# An antibody Fv against a Bdellovibrio DNA repair protein

The binder covers a surface made of a loop, the helix that follows it, and a strand and short helix near the target's C-terminus. The target is a DNA repair protein, or one domain of it, from an unclassified Bdellovibrio.

Target sequence: MVRTSILKTNVKSHYVIDSAEKVFQLLNPNYNAYAEEFWGVYLTHQMELIKMSMVHKGTLNSCKIHPRDLFREAVHANAFALIIAHNHTSQNVEPSLEDIRITKKLLKCAKLLEIPILDHVIYTKEKYFSFGEAKLF

Starting antibody Fv: VH: QVQLVESGGVVVQPGGSLRLSCAASGFTFSDHIMHWVRQAPGKGLEWVSLIDRKIDEAHYSDSVKGRFTISRDNSKNSLYLQMNSLRTEDTALYYCAKLPYVSPNSSLYLAWGQGTLVTVSS VL: QSVLTQPPSASGTPGQRVTISCSGSSAIIGKQLINWYQHLPGTAPKLLIYSDNKRASGVPDRFSGSKSGTSASLAISGLQSEDEADYYCAATDIDLTAVFGGGTKLTVL

This is the structural model for those sequences.
């Protein structure tokens, strides 16, 4: 089941997501030590946060992310772009081979839909890994 | 504190088989992708193989595909390389390694062993 | 057919500054982070520089890395006799595999 999380505040000013660290700060308060959760972070052309949605929840590194679920939320939000993110339940933020396969699949879909994925961020409670910063995009 | 210690390198004939071992200590071995890298005499470093935290998730260089199998035993903090159908060009010093996948805001973890020498000759 | 090309040798005298180049396509050098290793015969390779220009723990500040266009460089200032070693640049591709340059043998005269 896809779960959508939104900011609860009555936001009058924009919130700009222009770095992987800001994605980490956004998602880290919701860190789940017990299950992997895969998030879409949807952005305007000015890189302002529209919303974040949990697109998938998996418990055993066998998580399969369906592009339909990720991009449905992007279309509904009229997102210009998105960032994808997921947590690791271990202390290691390095991508798995499965993480890389999923990233490649979603990048192909993003290219076709012309809604770019700007980064993939993997996080734990204390730290994060960015595909963009590591030049794996 | 972190140590990787390779063993099992010996002289072996072409067509033979050999299994290398690497004992890891000083870190949570099961959390890390692990690599083998080799250096043939007079040559540079060549990446050989990696294995993900799952024991059946691995990649190989084209030069060893189908002949070498990387494996791990997380309960023993050990990495293995099964080498079959050995050729003279497989003669090299074989290193067990944790290679960096670095972003500016992630912790870097890396280690190399001292290597174990494999000689493939008649 | 190495994707990362290094000069096979370099030399300098104690106290000098020496640079070692690592060149490749703009897709590799311009897009991927470059690491540098020092390798003394009979020992494990030692990481000197990661992420183009960051020093690994315990590496003296006379070692520095930089990247411009299609070339990365390792610079060693205040050259010392103990710096005589082989030096490799390396990059990681998207499949998490490593690519090493051919290596540069540095001689301290």
């Amino acid at each position: 089941m896809v779960r959508t999380s939104i900011l609860k505040t009555n936001v009058k000013s924009h919130y700009v997501i222009d770095s992987a660290e800001k994605v980490f700060q956004l998602l880290n308060p919701n860190y789940n030590a017990y299950a992997e959760e895969f998030w879409g972070v949807y952005l305007t052309h000015q890189m302002e946060l529209i919303k974040m949605s949990m697109v998938h929840k998996g418990t055993l590194n066998s998580c399969k992310i369906h592009p339909r679920d990720l991009f449905r939320e992007a279309v509904h939000a009229n997102a210009f772009a998105l960032i994808i993110a997921h947590n690791h339940t271990s202390q290691n933020v390095e991508p798995s081979l499965e993480d890389i396969r999923i990233t490649k699949k979603l990048l192909k879909c993003a290219k076709l839909l012309e809604i770019p994925i700007l980064d993939h961020v993997i996080y734990t409670k204390e730290k994060y890994f960015s595909f963009g910063e590591a030049k794996l995009f | 504190q972190v140590q990787l210690v390779e063993s099992g390198g010996v002289v072996v004939q072409p067509g033979g088989s050999l299994r290398l071992s690497c004992a890891a200590s000083g870190f949570t071995f099961s959390d890390h992708i692990m690599h083998w890298v080799r250096q043939a005499p007079g040559k540079g470093l060549e990446w050989v193989s990696l294995i993900d935290r799952k024991i059946d998730e691995a990649h190989y260089s084209d030069s060893v595909k189908g002949r070498f199998t990387i494996s791990r035993d997380n309960s023993k903090n050990s990495l293995y390389l099964q080498m079959n159908s050995l050729r003279t060009e497989d003669t090299a010093l074989y290193y067990c390694a944790k290679l960096p996948y670095v972003s500016p805001n992630s912790s870097l973890y890396l280690a190399w062993g001292q290597g174990t020498l494999v000689t493939v000759s008649s | 057919q190495s994707v990362l090309t290094q000069p096979p040798s370099a030399s300098g005298t104690p106290g000098q500054r020496v640079t070692i180049s690592c060149s490749g396509s703009s897709a590799i050098i311009g897009k991927q982070l470059i690491n540098w290793y020092q390798h003394l015969p009979g020992t494990a390779p030692k990481l000197l520089i990661y992420s183009d220009n960051k020093r690994a723990s315990g590496v003296p500040d006379r070692f520095s890395g930089s990247k411009s266009g299609t070339s990365a460089s390792l610079a060693i200032s205040g050259l010392q006799s103990e710096d005589e070693a082989d030096y490799y640049c390396a990059a990681t591709d998207i499949d998490l595999t490593a690519v090493f340059g051919g290596g540069t043998k540095l001689t301290v005269l």

Binder residues carry H: or L: for the heavy or light chain, and target residues have no prefix. Numbering runs sequentially along each chain, not by an antibody scheme. All structures and binding effects here are computed, and none is measured.

## 1. H:p.Leu99Phe

H:Leu99, in CDR-H3, has no stable contact with the target. Is phenylalanine predicted to improve on the starting design?

No, it is a step backward. The ring only grazes Glu94, and L:Leu96 loses contact with Pro95. The added bulk may disturb neighbouring packing.

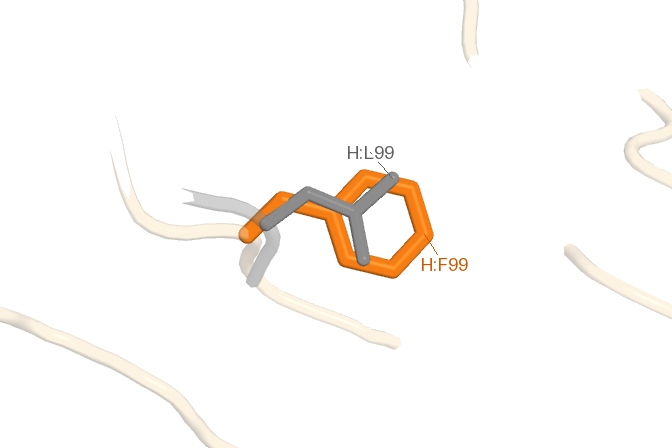
H:p.Leu99Phe has no target residue near enough to draw; close-ups show the old side chain in gray, the new in orange and any target residues in blue. Dashes in these pictures mark polar contacts in a single prediction; some don't hold up in repeat predictions, and the text doesn't count them.

## 2. L:p.Ile94Met

L:Ile94, in CDR-L3, rests against Lys104 and Leu136. Should the methionine variant bind worse than the best design so far?

No, predicted binding is about the same, and isoleucine stays. Methionine touches Thr103 and Lys104, while L:Leu96 loses Leu97. One hydrophobic arrangement seems to substitute for another.

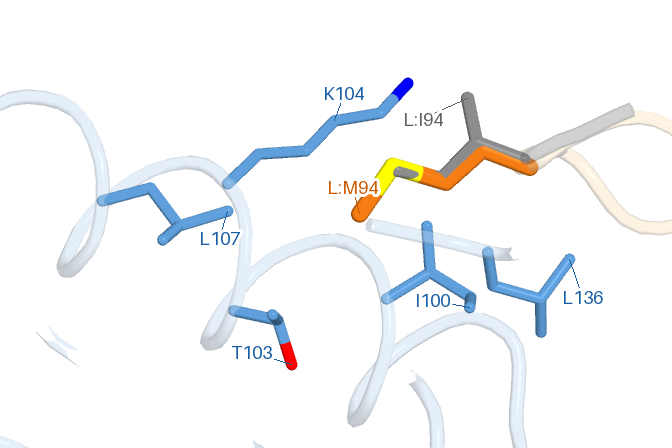
L:p.Ile94Met is shown with Thr103, Lys104 and Leu136.

## 3. H:p.Pro104Lys

H:Pro104, in CDR-H3, lies against Glu133. True or false: lysine here strengthens predicted binding?

True, it improves greatly, and the mutation is carried forward. The lysine's backbone hydrogen-bonds to Glu133, while H:Ser103 now packs against Ser130 and hydrogen-bonds to its backbone. Proline lacks an amide hydrogen and restricts the loop, so the gain may owe more to its removal than to lysine's charge.

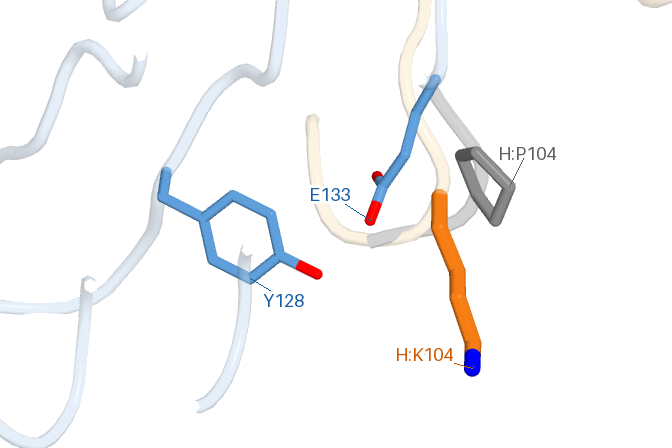
H:p.Pro104Lys is shown with Tyr128 and Glu133.

## 4. H:p.Asp52Gly

H:Asp52, in CDR-H2, sits against Ser96 and Leu97 and hydrogen-bonds to the Leu97 backbone. What does glycine do to the modelled strength of the complex?

It weakens it sharply. Glycine only brushes Leu97, and new packing of H:Ile33 against that residue does not compensate. Leu97 begins a helix, where exposed backbone amides probably suit a short, negatively charged acceptor.

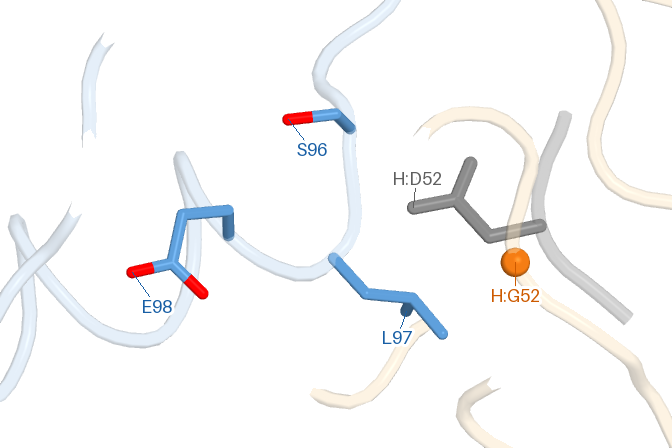
H:p.Asp52Gly is shown with Ser96, Leu97 and Glu98.

## 5. H:p.Asp52Lys

Lysine now replaces the same aspartate beside Ser96 and Leu97. How would you characterise the outcome?

Predicted binding is severely impaired. The variant cannot be placed reliably on the target, so its contacts are unknown. A long, positive side chain is plausibly a poor partner for the start of a helix.

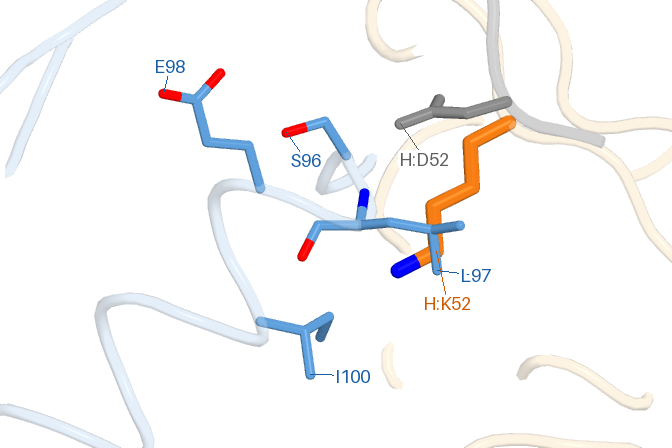
H:p.Asp52Lys is overlaid on the earlier design's pose, with Ser96, Leu97, Glu98 and Ile100.

## 6. L:p.Leu96Ile

L:Leu96, in CDR-L3, nestles among Pro95, Leu97, Ile100 and Leu136. Is isoleucine predicted to be an improvement?

No, it is a large step backward. Isoleucine keeps Leu97 and Ile100 but loses Pro95 and Leu136. It has the same volume but branches nearer the backbone, which suggests that this hydrophobic patch selects for shape.

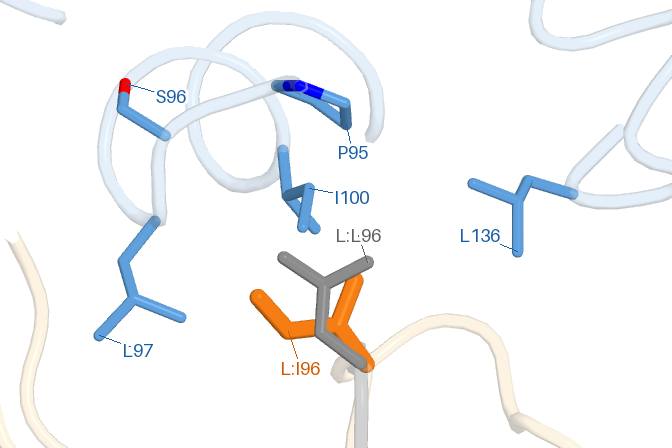
L:p.Leu96Ile is shown with Pro95, Leu97, Ile100 and Leu136.

## 7. L:p.Leu33Tyr

L:Leu33, in CDR-L1, contacts Ala134 and Lys135. Should the tyrosine variant bind worse than the best design so far?

Yes, it is predicted to bind worse. Tyrosine keeps both contacts and hydrogen-bonds to the Glu133 backbone, and L:Asp52 gains a salt bridge to Lys135. However, L:Lys67 also nears Lys135, and L:Leu96 loses Pro95. Repulsion and disturbed packing may outweigh the new bonds.

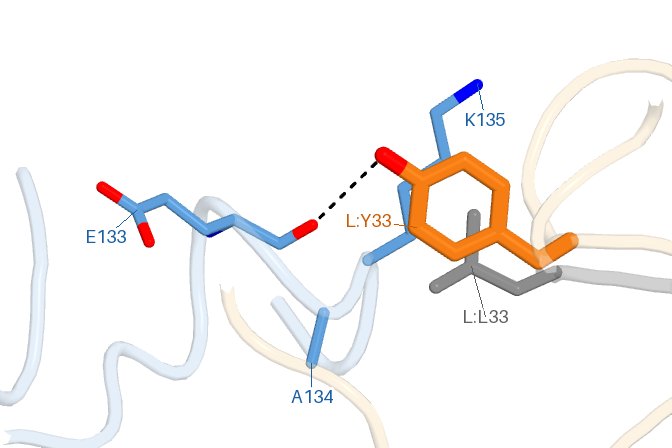
L:p.Leu33Tyr is shown with Glu133, Ala134 and Lys135.

## 8. H:p.Ala58Gly

H:Ala58, in CDR-H2, only grazes Leu97. True or false: glycine strengthens predicted binding?

False; it gets weaker. Glycine makes no lasting contact, and H:Arg53 loses its hydrogen bond to the Pro95 backbone. A more flexible loop may position that arginine less well.

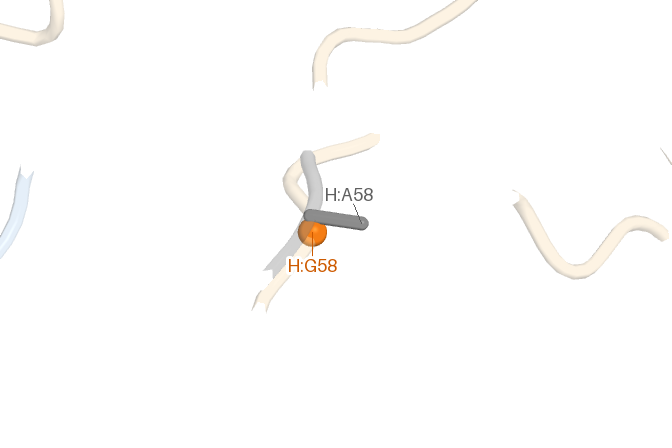
H:p.Ala58Gly is shown with no target residue near enough to draw.

## 9. H:p.Asp31Asn

H:Asp31, in CDR-H1, hydrogen-bonds to Asn92 through its own backbone. What does asparagine do to the computed strength of the complex?

Nothing notable, and aspartate stays. Asparagine makes the same backbone bond, so the side chain's charge probably matters little.

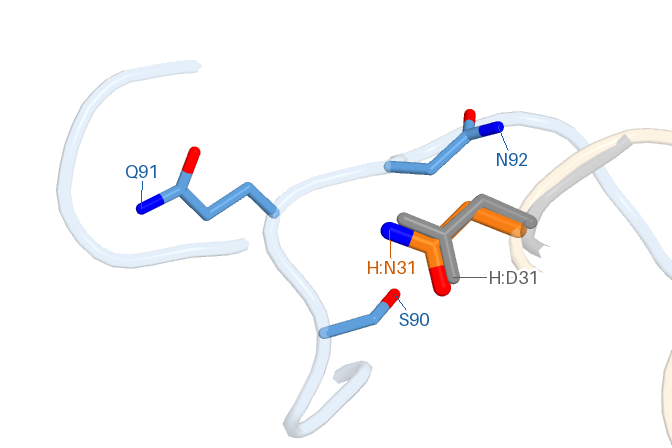
H:p.Asp31Asn is shown with Ser90, Gln91 and Asn92.

## 10. H:p.Tyr101Thr

H:Tyr101, in CDR-H3, leans on Glu94. How would you characterise the effect of threonine?

Predicted binding is essentially unchanged, and tyrosine stays. Threonine touches Phe129, while H:Ile33 takes up packing against Glu94, perhaps making the ring dispensable.

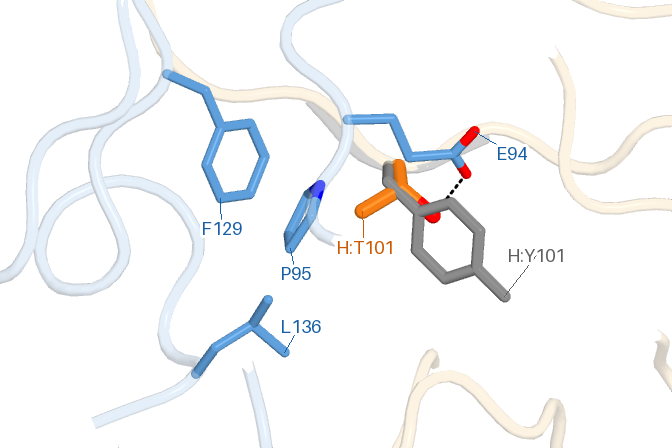
H:p.Tyr101Thr is shown with Glu94, Pro95, Phe129 and Leu136.

## 11. L:p.Leu33Phe

Phenylalanine replaces the leucine that lies against Ala134 and Lys135. Is this predicted to improve on the best design so far?

No, it is a step backward. Both contacts persist, and Lys135 again gains a salt bridge with L:Asp52 and a like-charged neighbour in L:Lys67. This time L:Leu96 loses Leu97. Since tyrosine also does worse, the likely problem is aromatic bulk, with or without a hydroxyl.

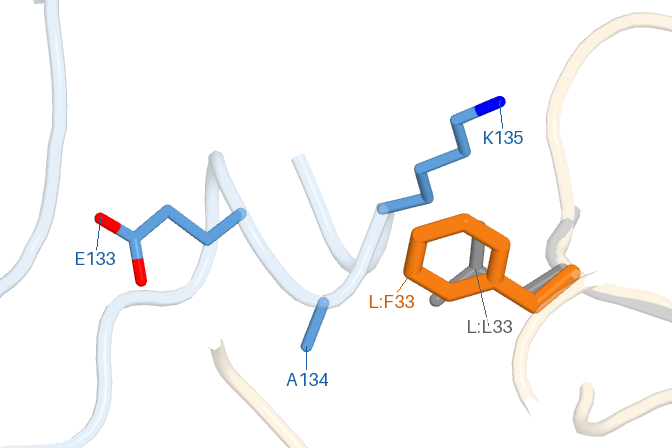
L:p.Leu33Phe is shown with Glu133, Ala134 and Lys135.

## 12. H:p.Asp52Glu

H:Asp52 touches Ser96 and Leu97 and accepts a hydrogen bond from the latter's backbone. Should the glutamate variant bind worse?

Yes, it is predicted to bind far worse. Glutamate keeps these contacts, but the binder shifts: H:Leu50 leaves Leu97, and H:Ser103 loses its packing and hydrogen bond with Ser130. The extra methylene apparently preserves the local bond at the expense of the wider fit.

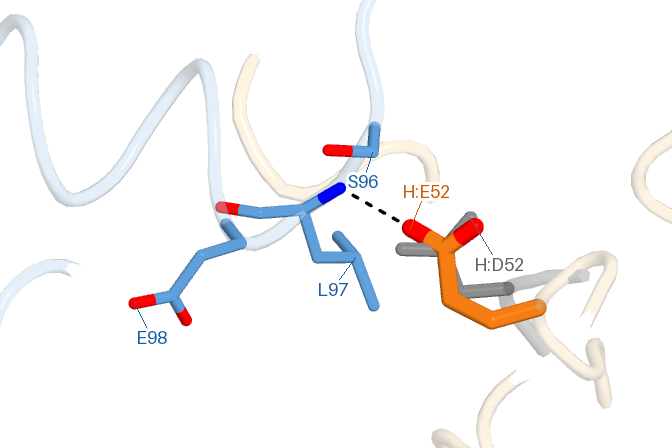
H:p.Asp52Glu is shown with Ser96, Leu97 and Glu98.

## 13. H:p.Tyr101Arg

H:Tyr101 rests against the acidic Glu94. True or false: arginine strengthens predicted binding?

False; it gets much weaker. Arginine lies against Phe129 and Leu136 without forming a salt bridge. H:Ile33 and H:Arg53 gain packing against Glu94, but L:Leu96 loses Pro95. Because threonine is tolerated, a long, charged side chain among hydrophobic groups is a likelier cause than the missing ring.

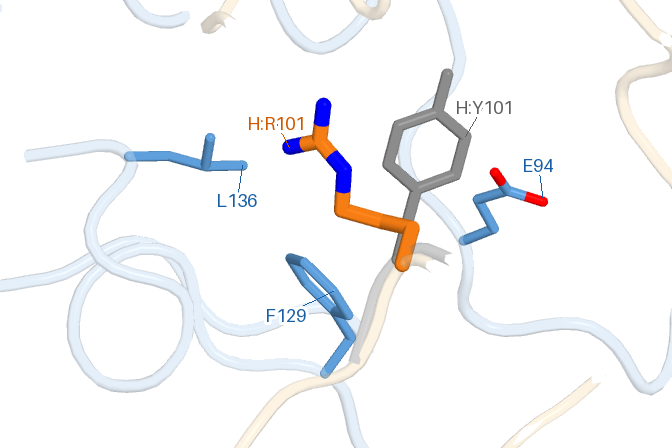
H:p.Tyr101Arg is shown with Glu94, Phe129 and Leu136.

## 14. H:p.Lys54Ser

H:Lys54, in CDR-H2, has no persistent target contact. What does serine do to the modelled strength of the complex?

It weakens it greatly. Serine makes no stable contact either, and the only new feature is L:Lys67 approaching Lys135. The contacts do not explain a loss this large.

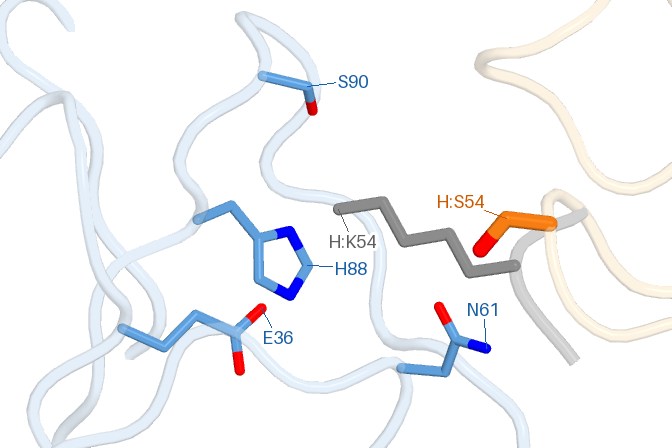
H:p.Lys54Ser is shown with Glu36, Asn61, His88 and Ser90.

## 15. L:p.Thr92Ile

L:Thr92, in CDR-L3, just brushes Leu136. How would you characterise the effect of isoleucine?

Predicted binding improves, and the mutation is carried forward. Isoleucine touches Leu136 only lightly too, so the contacts offer no clear explanation. A nonpolar side chain may suit that neighbour better, or steady the loop.

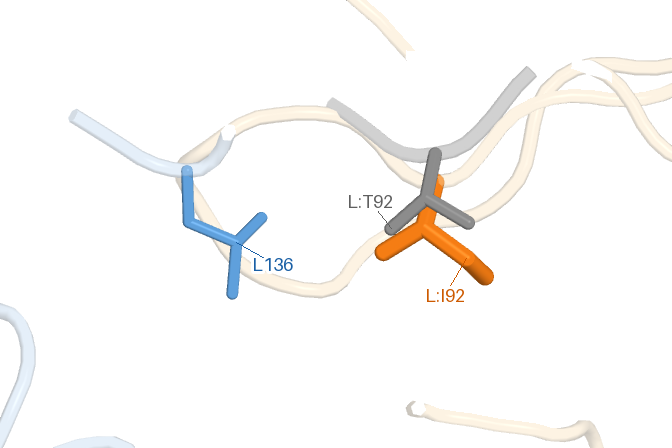
L:p.Thr92Ile is shown with Leu136.

## 16. H:p.Asp52Thr

Threonine replaces the aspartate that meets Ser96 and bonds to the Leu97 backbone. Is it predicted to improve on the best design so far?

No, it is a large step backward, and no reliable binding pose emerges. Threonine can hydrogen-bond, but probably lacks the charge and reach that suit this site.

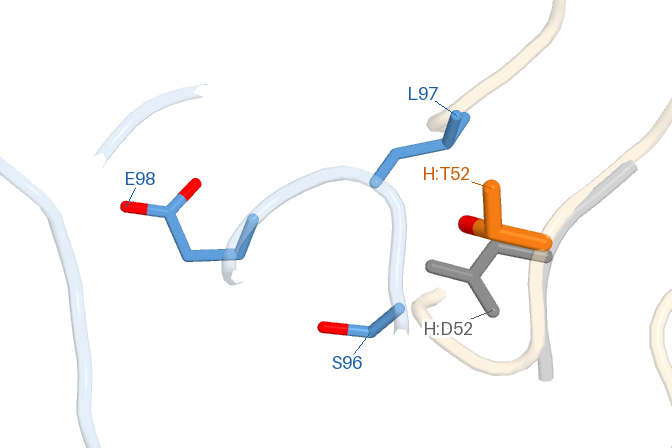
H:p.Asp52Thr is overlaid on the earlier design's pose, with Ser96, Leu97 and Glu98.

## 17. L:p.Asp95Ser

L:Asp95, in CDR-L3, forms a salt bridge with Lys104 in the starting design, but now only skims Leu97, Ile100 and Lys104. Should the serine variant bind worse?

Yes, it is predicted to bind worse. Serine retains only a light touch on Leu97. Even without a close salt bridge, aspartate may supply useful attraction to Lys104.

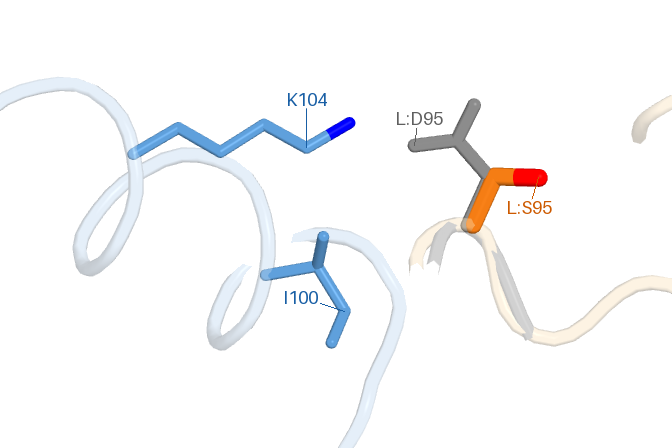
L:p.Asp95Ser is shown with Ile100 and Lys104.

## What this target wants from a binder

The best design overall carries H:p.Pro104Lys/L:p.Thr92Ile. It is predicted to bind far better than the start, with a confidently modelled interface.

Final sequence: VH: QVQLVESGGVVVQPGGSLRLSCAASGFTFSDHIMHWVRQAPGKGLEWVSLIDRKIDEAHYSDSVKGRFTISRDNSKNSLYLQMNSLRTEDTALYYCAKLPYVSKNSSLYLAWGQGTLVTVSS VL: QSVLTQPPSASGTPGQRVTISCSGSSAIIGKQLINWYQHLPGTAPKLLIYSDNKRASGVPDRFSGSKSGTSASLAISGLQSEDEADYYCAAIDIDLTAVFGGGTKLTVL

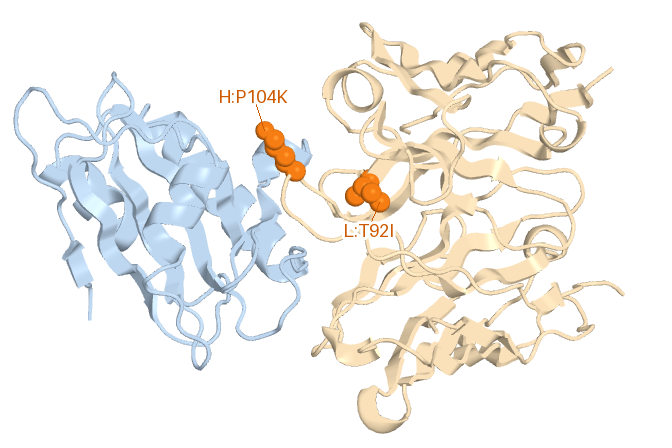
The final complex shows the target in pale blue and the binder in pale orange, with side chains that differ from the start as orange spheres.

The predictions favor a precise fit around Leu97. H:Asp52 supplies a short carboxylate to the start of the helix, and L:Leu96 fits the adjoining hydrophobic patch. Around them, H:Leu50 and H:His59 cover Leu97, H:Arg53 bonds to the target's backbone, and salt bridges join H:Lys98 to Glu94 and H:Glu57 to Arg101, though no step tests these supporting residues.

The predictions also favor a backbone able to bond to Glu133, as with H:Lys104, and the nonpolar L:Ile92 near Leu136. They support keeping H:Lys54, H:Ala58 and the acidic L:Asp95, while H:Asn31, H:Thr101 and L:Met94 are each tolerated. They disfavor changing the length or charge of H:Asp52, moving the branch of L:Leu96, replacing L:Leu33 with an aromatic ring, and putting arginine in place of H:Tyr101.